A histidine, the residue for which histidine phosphotransfer (HPt) domains are named, stood on one of the helices forming the binding site of this target, an HPt domain-containing protein from the Terrabacteria group. All structures here were modelled, so read every effect on binding as a prediction, not a measurement.

Target sequence: MDRSYLEGNGVDVNAGLELLGDMDMYNETMGDFLEEINEKLPKLVEYKNNNDMPNYAIIVHSIKSDSKYLGFTKLAELAYNHEMKSKANDTSYVNANYDELQKEIDRIIKIIKEYLG

The starting minibinder, 78 residues long: GPEAVEFAKIELPPRDPYPDSPPVVRMQQDRRGVYSGFLLYDDLSIPLEEVLAAAGVEPAEADEEAIERAAAEFLAAL

In silico complex, binder last:
Amino acid sequence: MDRSYLEGNGVDVNAGLELLGDMDMYNETMGDFLEEINEKLPKLVEYKNNNDMPNYAIIVHSIKSDSKYLGFTKLAELAYNHEMKSKANDTSYVNANYDELQKEIDRIIKIIKEYLG
Amino acid sequence: GPEAVEFAKIELPPRDPYPDSPPVVRMQQDRRGVYSGFLLYDDLSIPLEEVLAAAGVEPAEADEEAIERAAAEFLAAL
Repeated sequence: MDRSYLEGNGVDVNAGLELLGDMDMYNETMGDFLEEINEKLPKLVEYKNNNDMPNYAIIVHSIKSDSKYLGFTKLAELAYNHEMKSKANDTSYVNANYDELQKEIDRIIKIIKEYLG
Repeated sequence: GPEAVEFAKIELPPRDPYPDSPPVVRMQQDRRGVYSGFLLYDDLSIPLEEVLAAAGVEPAEADEEAIERAAAEFLAAL
């Protein structure tokens, strides 16, 4: 797949290129994101279910940062909001809004898999 | 880029307050063996040439060990 597939799905590839330099580095970094998100998701669910807000915040912070580097603007925004609320120990927000975060993560995973083939 | 021969990644020790978001150097090596890339940490993306310049290291002479040391020194100075 080419970059227009990413752009058509709301990925800000230009923002990613400003931070990572070129498409080869961008694609390499995207592959790492896919591998790492598979390890992060079970931990994120566990921390949410246990109301472990300090560890939840650490995971969503990493998701936010990785998303900014790749131009996943919506995921970065959701992860940022979850980071701020979990740091404030706002379990009500996190539990009420987790499904929207999970849905966006799943959407990005599907996009990456189709893009990388 | 089109001259890239090999990609490399150097993870540095995690930093407080982000223990699960370690700084990383992402770089590529060209046909001449010269590395180019970025030191990435949190929302920062610092060109490798700037990191090396701060350490007084010539890009054409930098191996991975020198790059890791220069990156660690750069982060310590922030």

The binder met the target mainly through its strands. Its Lys9 and Arg26 formed salt bridges with target Asp32, its Phe38 and Leu40 rested against target Leu20, and its backbone hydrogen-bonded to target Tyr69. This design served as the current lead until a variant outranked it.

Trial 1 changed binder phenylalanine 38 to tryptophan, and predicted binding was far weaker. From the third strand, either ring lay against target Leu20 and Gly21, but binder Gln28 lost its contacts with target Asp22 and Met25. The bulkier ring may have displaced the neighbouring strand.

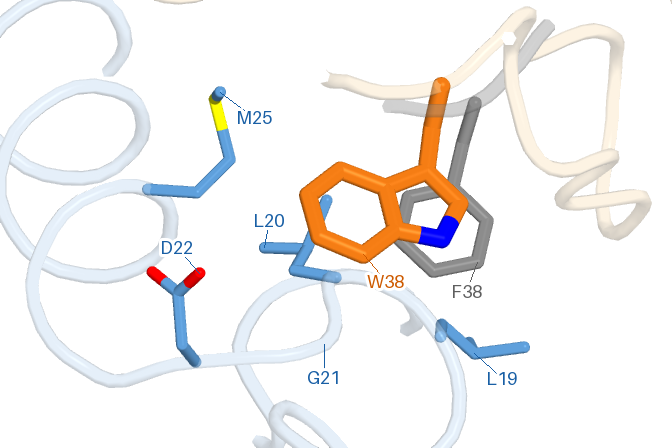
Phenylalanine 38 to tryptophan, with the old side chain gray, the new one orange, and target residues including Leu20 and Gly21 blue. The close-ups each come from a single predicted structure, whose polar contacts are dashed; the text goes by what most predictions agree on, which may be fewer bonds.

Trial 2 combined lysine 9 to arginine with leucine 40 to arginine, and the variant ranked far lower. Lys9, on the first strand, had paired with target Asp32, while Leu40, on the third, had nestled against target Leu20 and Tyr69. No reliable pose emerged, though a charge at that hydrophobic contact seemed the harsher change.

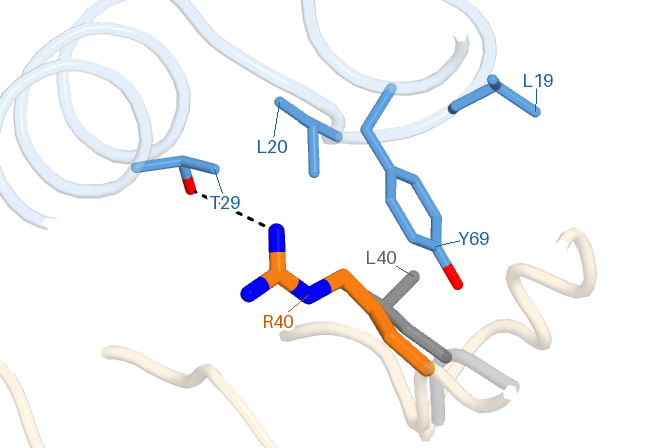
Leucine 40 to arginine, near target Leu19, Leu20 and Tyr69.

In trial 3, tyrosine 18 to tryptophan and phenylalanine 38 to proline sharply decreased predicted affinity. The original rings had contacted target His61 and Leu20, respectively, and the variant could not be placed with confidence. Proline lacks the backbone hydrogen used in strand pairing, a plausible cost, but neither replacement was tested alone.

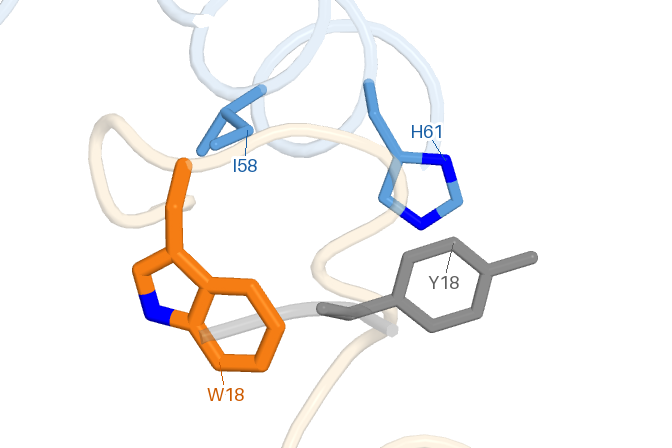
Tyrosine 18 to tryptophan, laid onto the earlier design's pose beside target Ile58 and His61.

Trial 4 introduced glutamine 28 to lysine and alanine 77 to arginine, and predicted binding was stronger. On the second strand, Lys28 turned a hydrogen bond with target Asp22 into a salt bridge and still leaned on target Met25, although binder Gly1 lost its backbone bond to Asp22. Arg77, in the second helix, made no lasting target contact, so the new charge pair was the likelier, though unproven, cause. Both replacements entered the current lead.

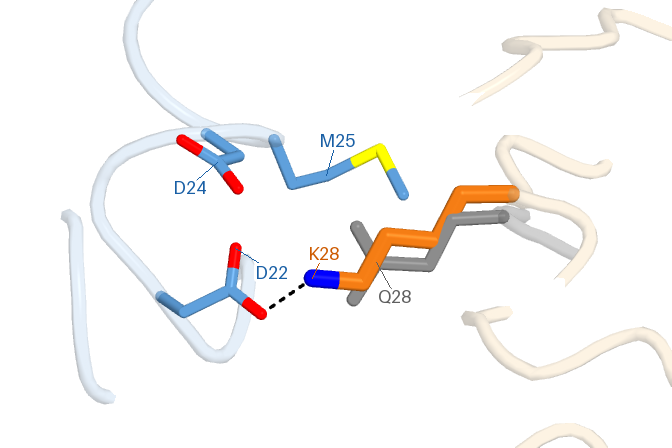
Glutamine 28 to lysine, with target Asp22, Asp24 and Met25.

Tyrosine 18 to leucine and arginine 26 to leucine, paired in trial 5, were expected to reduce affinity greatly. Tyr18 had reached from a loop to target His61, and Arg26 from the second strand to target Thr29 and Asp32. The new pose was uncertain, but leucine could supply neither an aromatic ring nor a salt bridge.

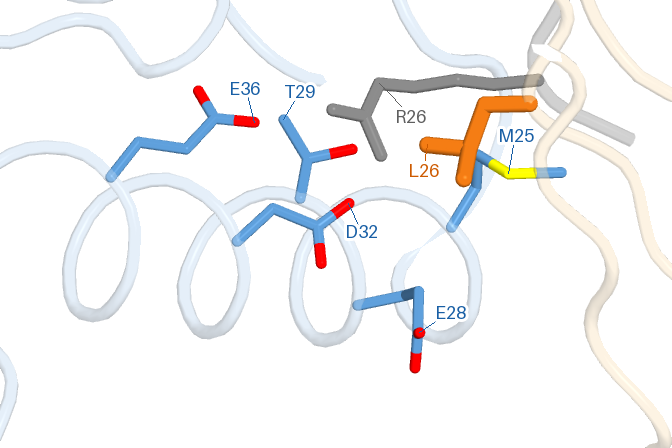
Arginine 26 to leucine, among target Met25, Thr29 and Asp32.

Trial 6 took aspartate 42 to glycine, and the design ranked far lower. This loop residue lost its hydrogen bond to target His61 and its backbone bond to target Ser65, keeping only the one to Tyr69. New contacts elsewhere, with target Glu83 and Ser62, evidently did not compensate. Glycine may also have loosened the loop.

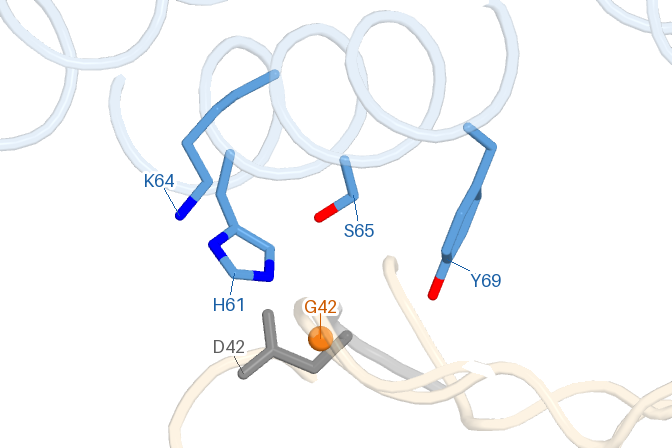
Aspartate 42 to glycine, facing target His61, Ser65 and Tyr69.

With leucine 12 to proline and tyrosine 41 to phenylalanine in trial 7, predicted binding was much weaker. Leu12, in a loop, had no persistent target contact, and Tyr41, on the third strand, had bonded to target Tyr69 through its backbone. The variant had no trustworthy pose, and the earlier contacts did not explain the loss.

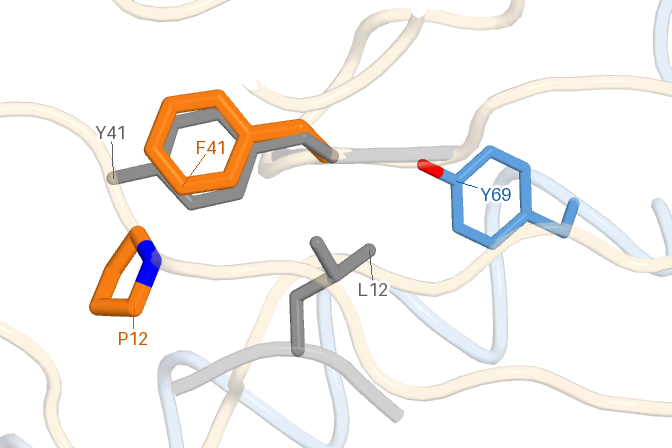
Tyrosine 41 to phenylalanine and leucine 12 to proline, with target Tyr69.

Trial 8 changed leucine 40 to phenylalanine and leucine 44 to isoleucine, and predicted affinity decreased steeply. Phe40 still met target Leu20 and Tyr69, and Ile44, on the fourth strand, kept its backbone bond to Tyr69. Between them, however, binder Tyr41 and Asp42 lost backbone bonds to target Tyr69 and Ser65, respectively. Added bulk or altered branching may have shifted this segment.

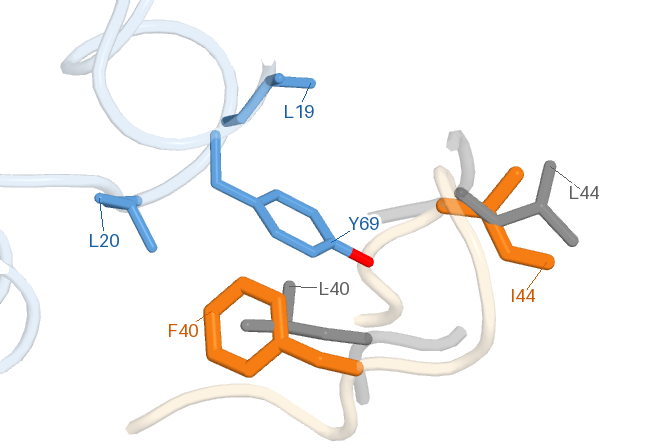
Leucine 40 to phenylalanine and leucine 44 to isoleucine, by target Leu19, Leu20 and Tyr69.

Trial 9 paired phenylalanine 38 to histidine with alanine 72 to glutamate, and the variant ranked higher. Where phenylalanine had pressed on target Leu20 and Gly21, the smaller, more polar histidine only grazed them and Leu19. Glu72, in the second helix, had no stable target contact. The contacts offered no clear reason for the gain, and both replacements were carried forward.

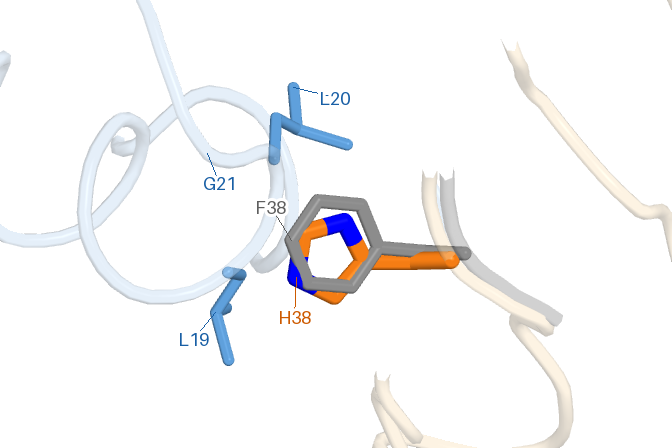
Phenylalanine 38 to histidine, next to target Leu19, Leu20 and Gly21.

Leucine 40 to lysine, alone in trial 10, made predicted binding far weaker. Lysine gained a salt bridge with target Asp66 and stayed against target Tyr69, but gave up Leu20. Elsewhere, binder His38 and Asp42 gained contacts, and target Glu36 switched from binder Lys9 to Arg26. The new interactions apparently could not repay the loss of leucine's hydrophobic fit.

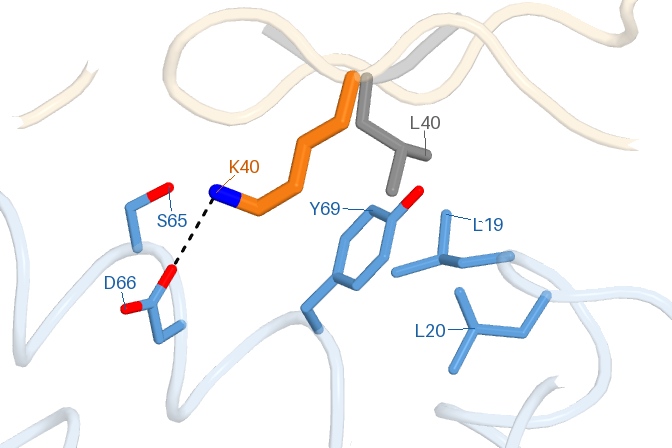
Leucine 40 to lysine, with target Leu20, Asp66 and Tyr69.

In trial 11, phenylalanine 7 to tyrosine and serine 45 to asparagine were expected to reduce affinity severely. On the first strand, Phe7 had lain across target Asp24, Met25 and Glu28; on the fourth, Ser45 had hydrogen-bonded to the backbone of target Leu19. Either larger side chain might have crowded its site, but no dependable pose was available to tell.

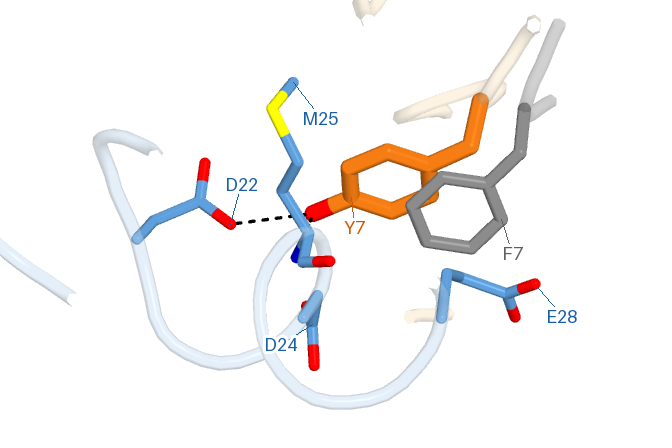
Phenylalanine 7 to tyrosine, beside target Asp24, Met25 and Glu28.

Trial 12 changed aspartate 42 to glutamate, and predicted affinity increased. In the current lead, Asp42 had only brushed target His61, Ser65 and Tyr69. Glutamate made a hydrogen bond to His61 and a backbone bond to Tyr69, suggesting that its extra methylene let the same charge reach the histidine more comfortably. This variant became the current lead.

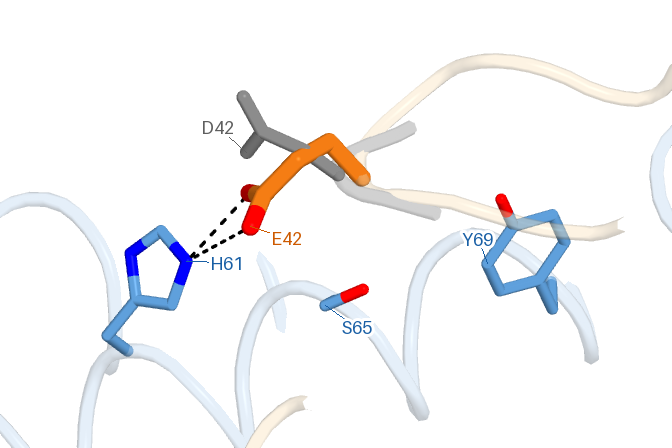
Aspartate 42 to glutamate, near target His61, Ser65 and Tyr69.

Lysine 9 to arginine, by itself in trial 13, left predicted binding essentially unchanged. Both side chains formed salt bridges with target Asp32 and Glu36, so charge seemed to matter more than shape. This also pointed to Arg40 as the problem in trial 2, although the background differed. The current lead kept lysine.

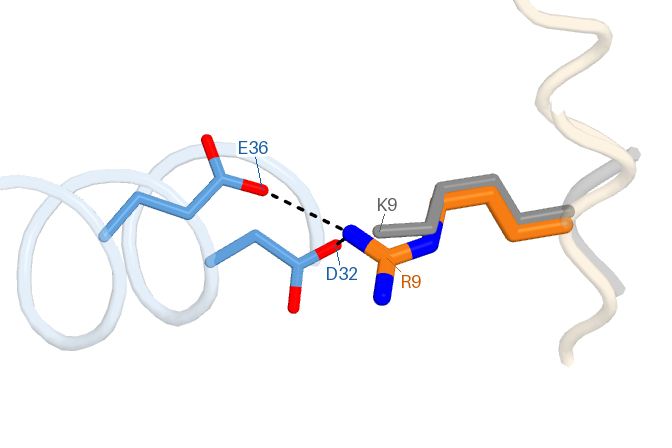
Lysine 9 to arginine, opposite target Asp32 and Glu36.

Trial 14 joined lysine 9 to asparagine with arginine 26 to serine, and the design ranked far lower. Its placement was unreliable, but the replacements removed both positive partners of the target's Asp32 and Glu36 patch, which probably left those acids uncompensated.

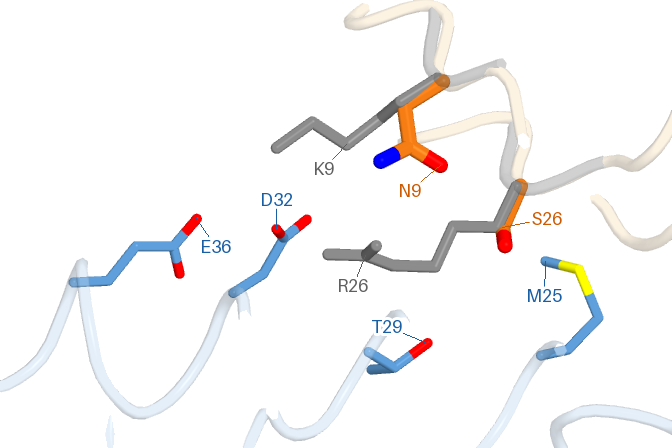
Arginine 26 to serine and lysine 9 to asparagine, laid onto the earlier design's pose by target Thr29, Asp32 and Glu36.

After proline 19 to valine and histidine 38 to aspartate in trial 15, predicted binding was weaker. Val19 traded contact with target Ile58 for a backbone bond to target His61. In the same binder loop, Tyr18 let go of target His61 and Lys87, and Asp20 of Ile58. Asp38 only skimmed target Leu19 and Leu20. Either a rearranged loop or a charge beside those leucines could have been responsible.

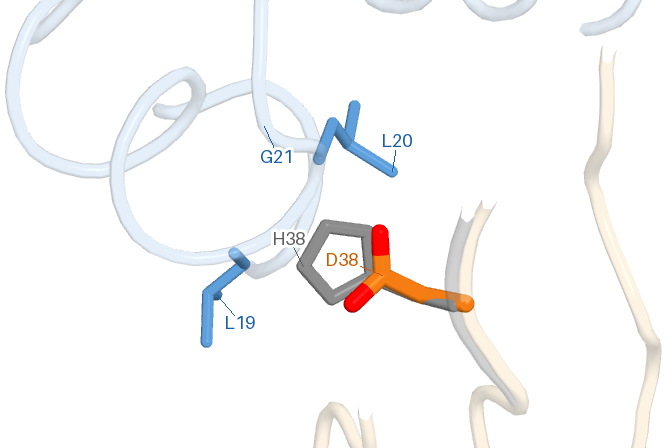
Histidine 38 to aspartate, with target Leu19, Leu20 and Gly21.

Trial 16 changed glycine 1 to asparagine and phenylalanine 7 to glycine, and predicted affinity decreased. Binder position 1 held no steady contact before or after. Gly7 scarcely reached target Met25 and Glu28, while binder Arg26 lost its packing against target Asp32 and gained a hydrogen bond to Thr29. The missing ring was the more plausible cause.

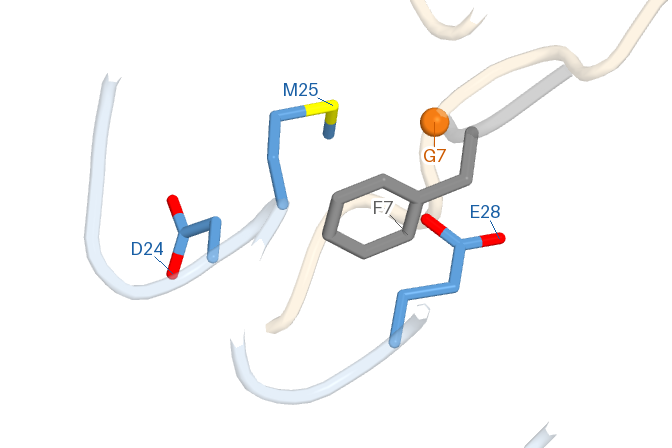
Phenylalanine 7 to glycine, near target Asp24, Met25 and Glu28.

The best design came from trial 12 and ranked far higher than the start, with a confidently modelled interface. It carried glutamine 28 to lysine, phenylalanine 38 to histidine, aspartate 42 to glutamate, alanine 72 to glutamate and alanine 77 to arginine.

Final sequence: GPEAVEFAKIELPPRDPYPDSPPVVRMKQDRRGVYSGHLLYEDLSIPLEEVLAAAGVEPAEADEEAIERAAEEFLARL

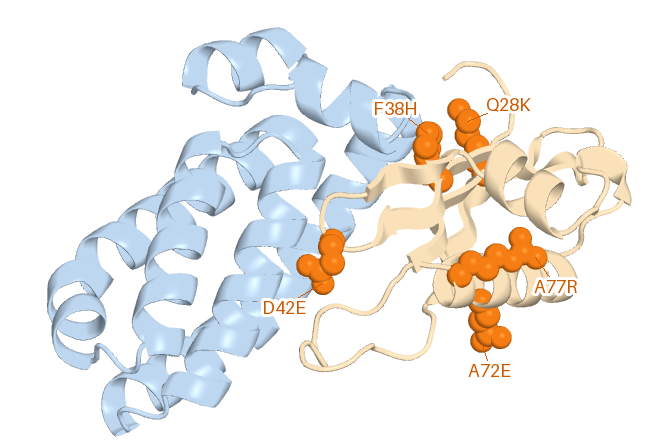
The whole final complex, with the target pale blue, the binder pale orange and side chains that differ from the start as orange spheres.

Against this target, the predictions favored positive side chains facing its acids: lysine or arginine at binder position 9 for Asp32 and Glu36, arginine at 26 for Asp32, and lysine at 28 for Asp22 and Asp24. They favored leucine at 40 against target Leu20 and Tyr69, glutamate at 42 to reach target His61, and undisturbed backbone bonds to Tyr69. On the less certain evidence of paired replacements, they also preferred binder Phe7 over target Met25, binder Tyr18 and Pro19 beside target His61 and Ile58, and histidine at 38. They argued against tryptophan at 38, a positive charge or probably extra bulk at 40, glycine at 42, and stripping the charges from 9 and 26.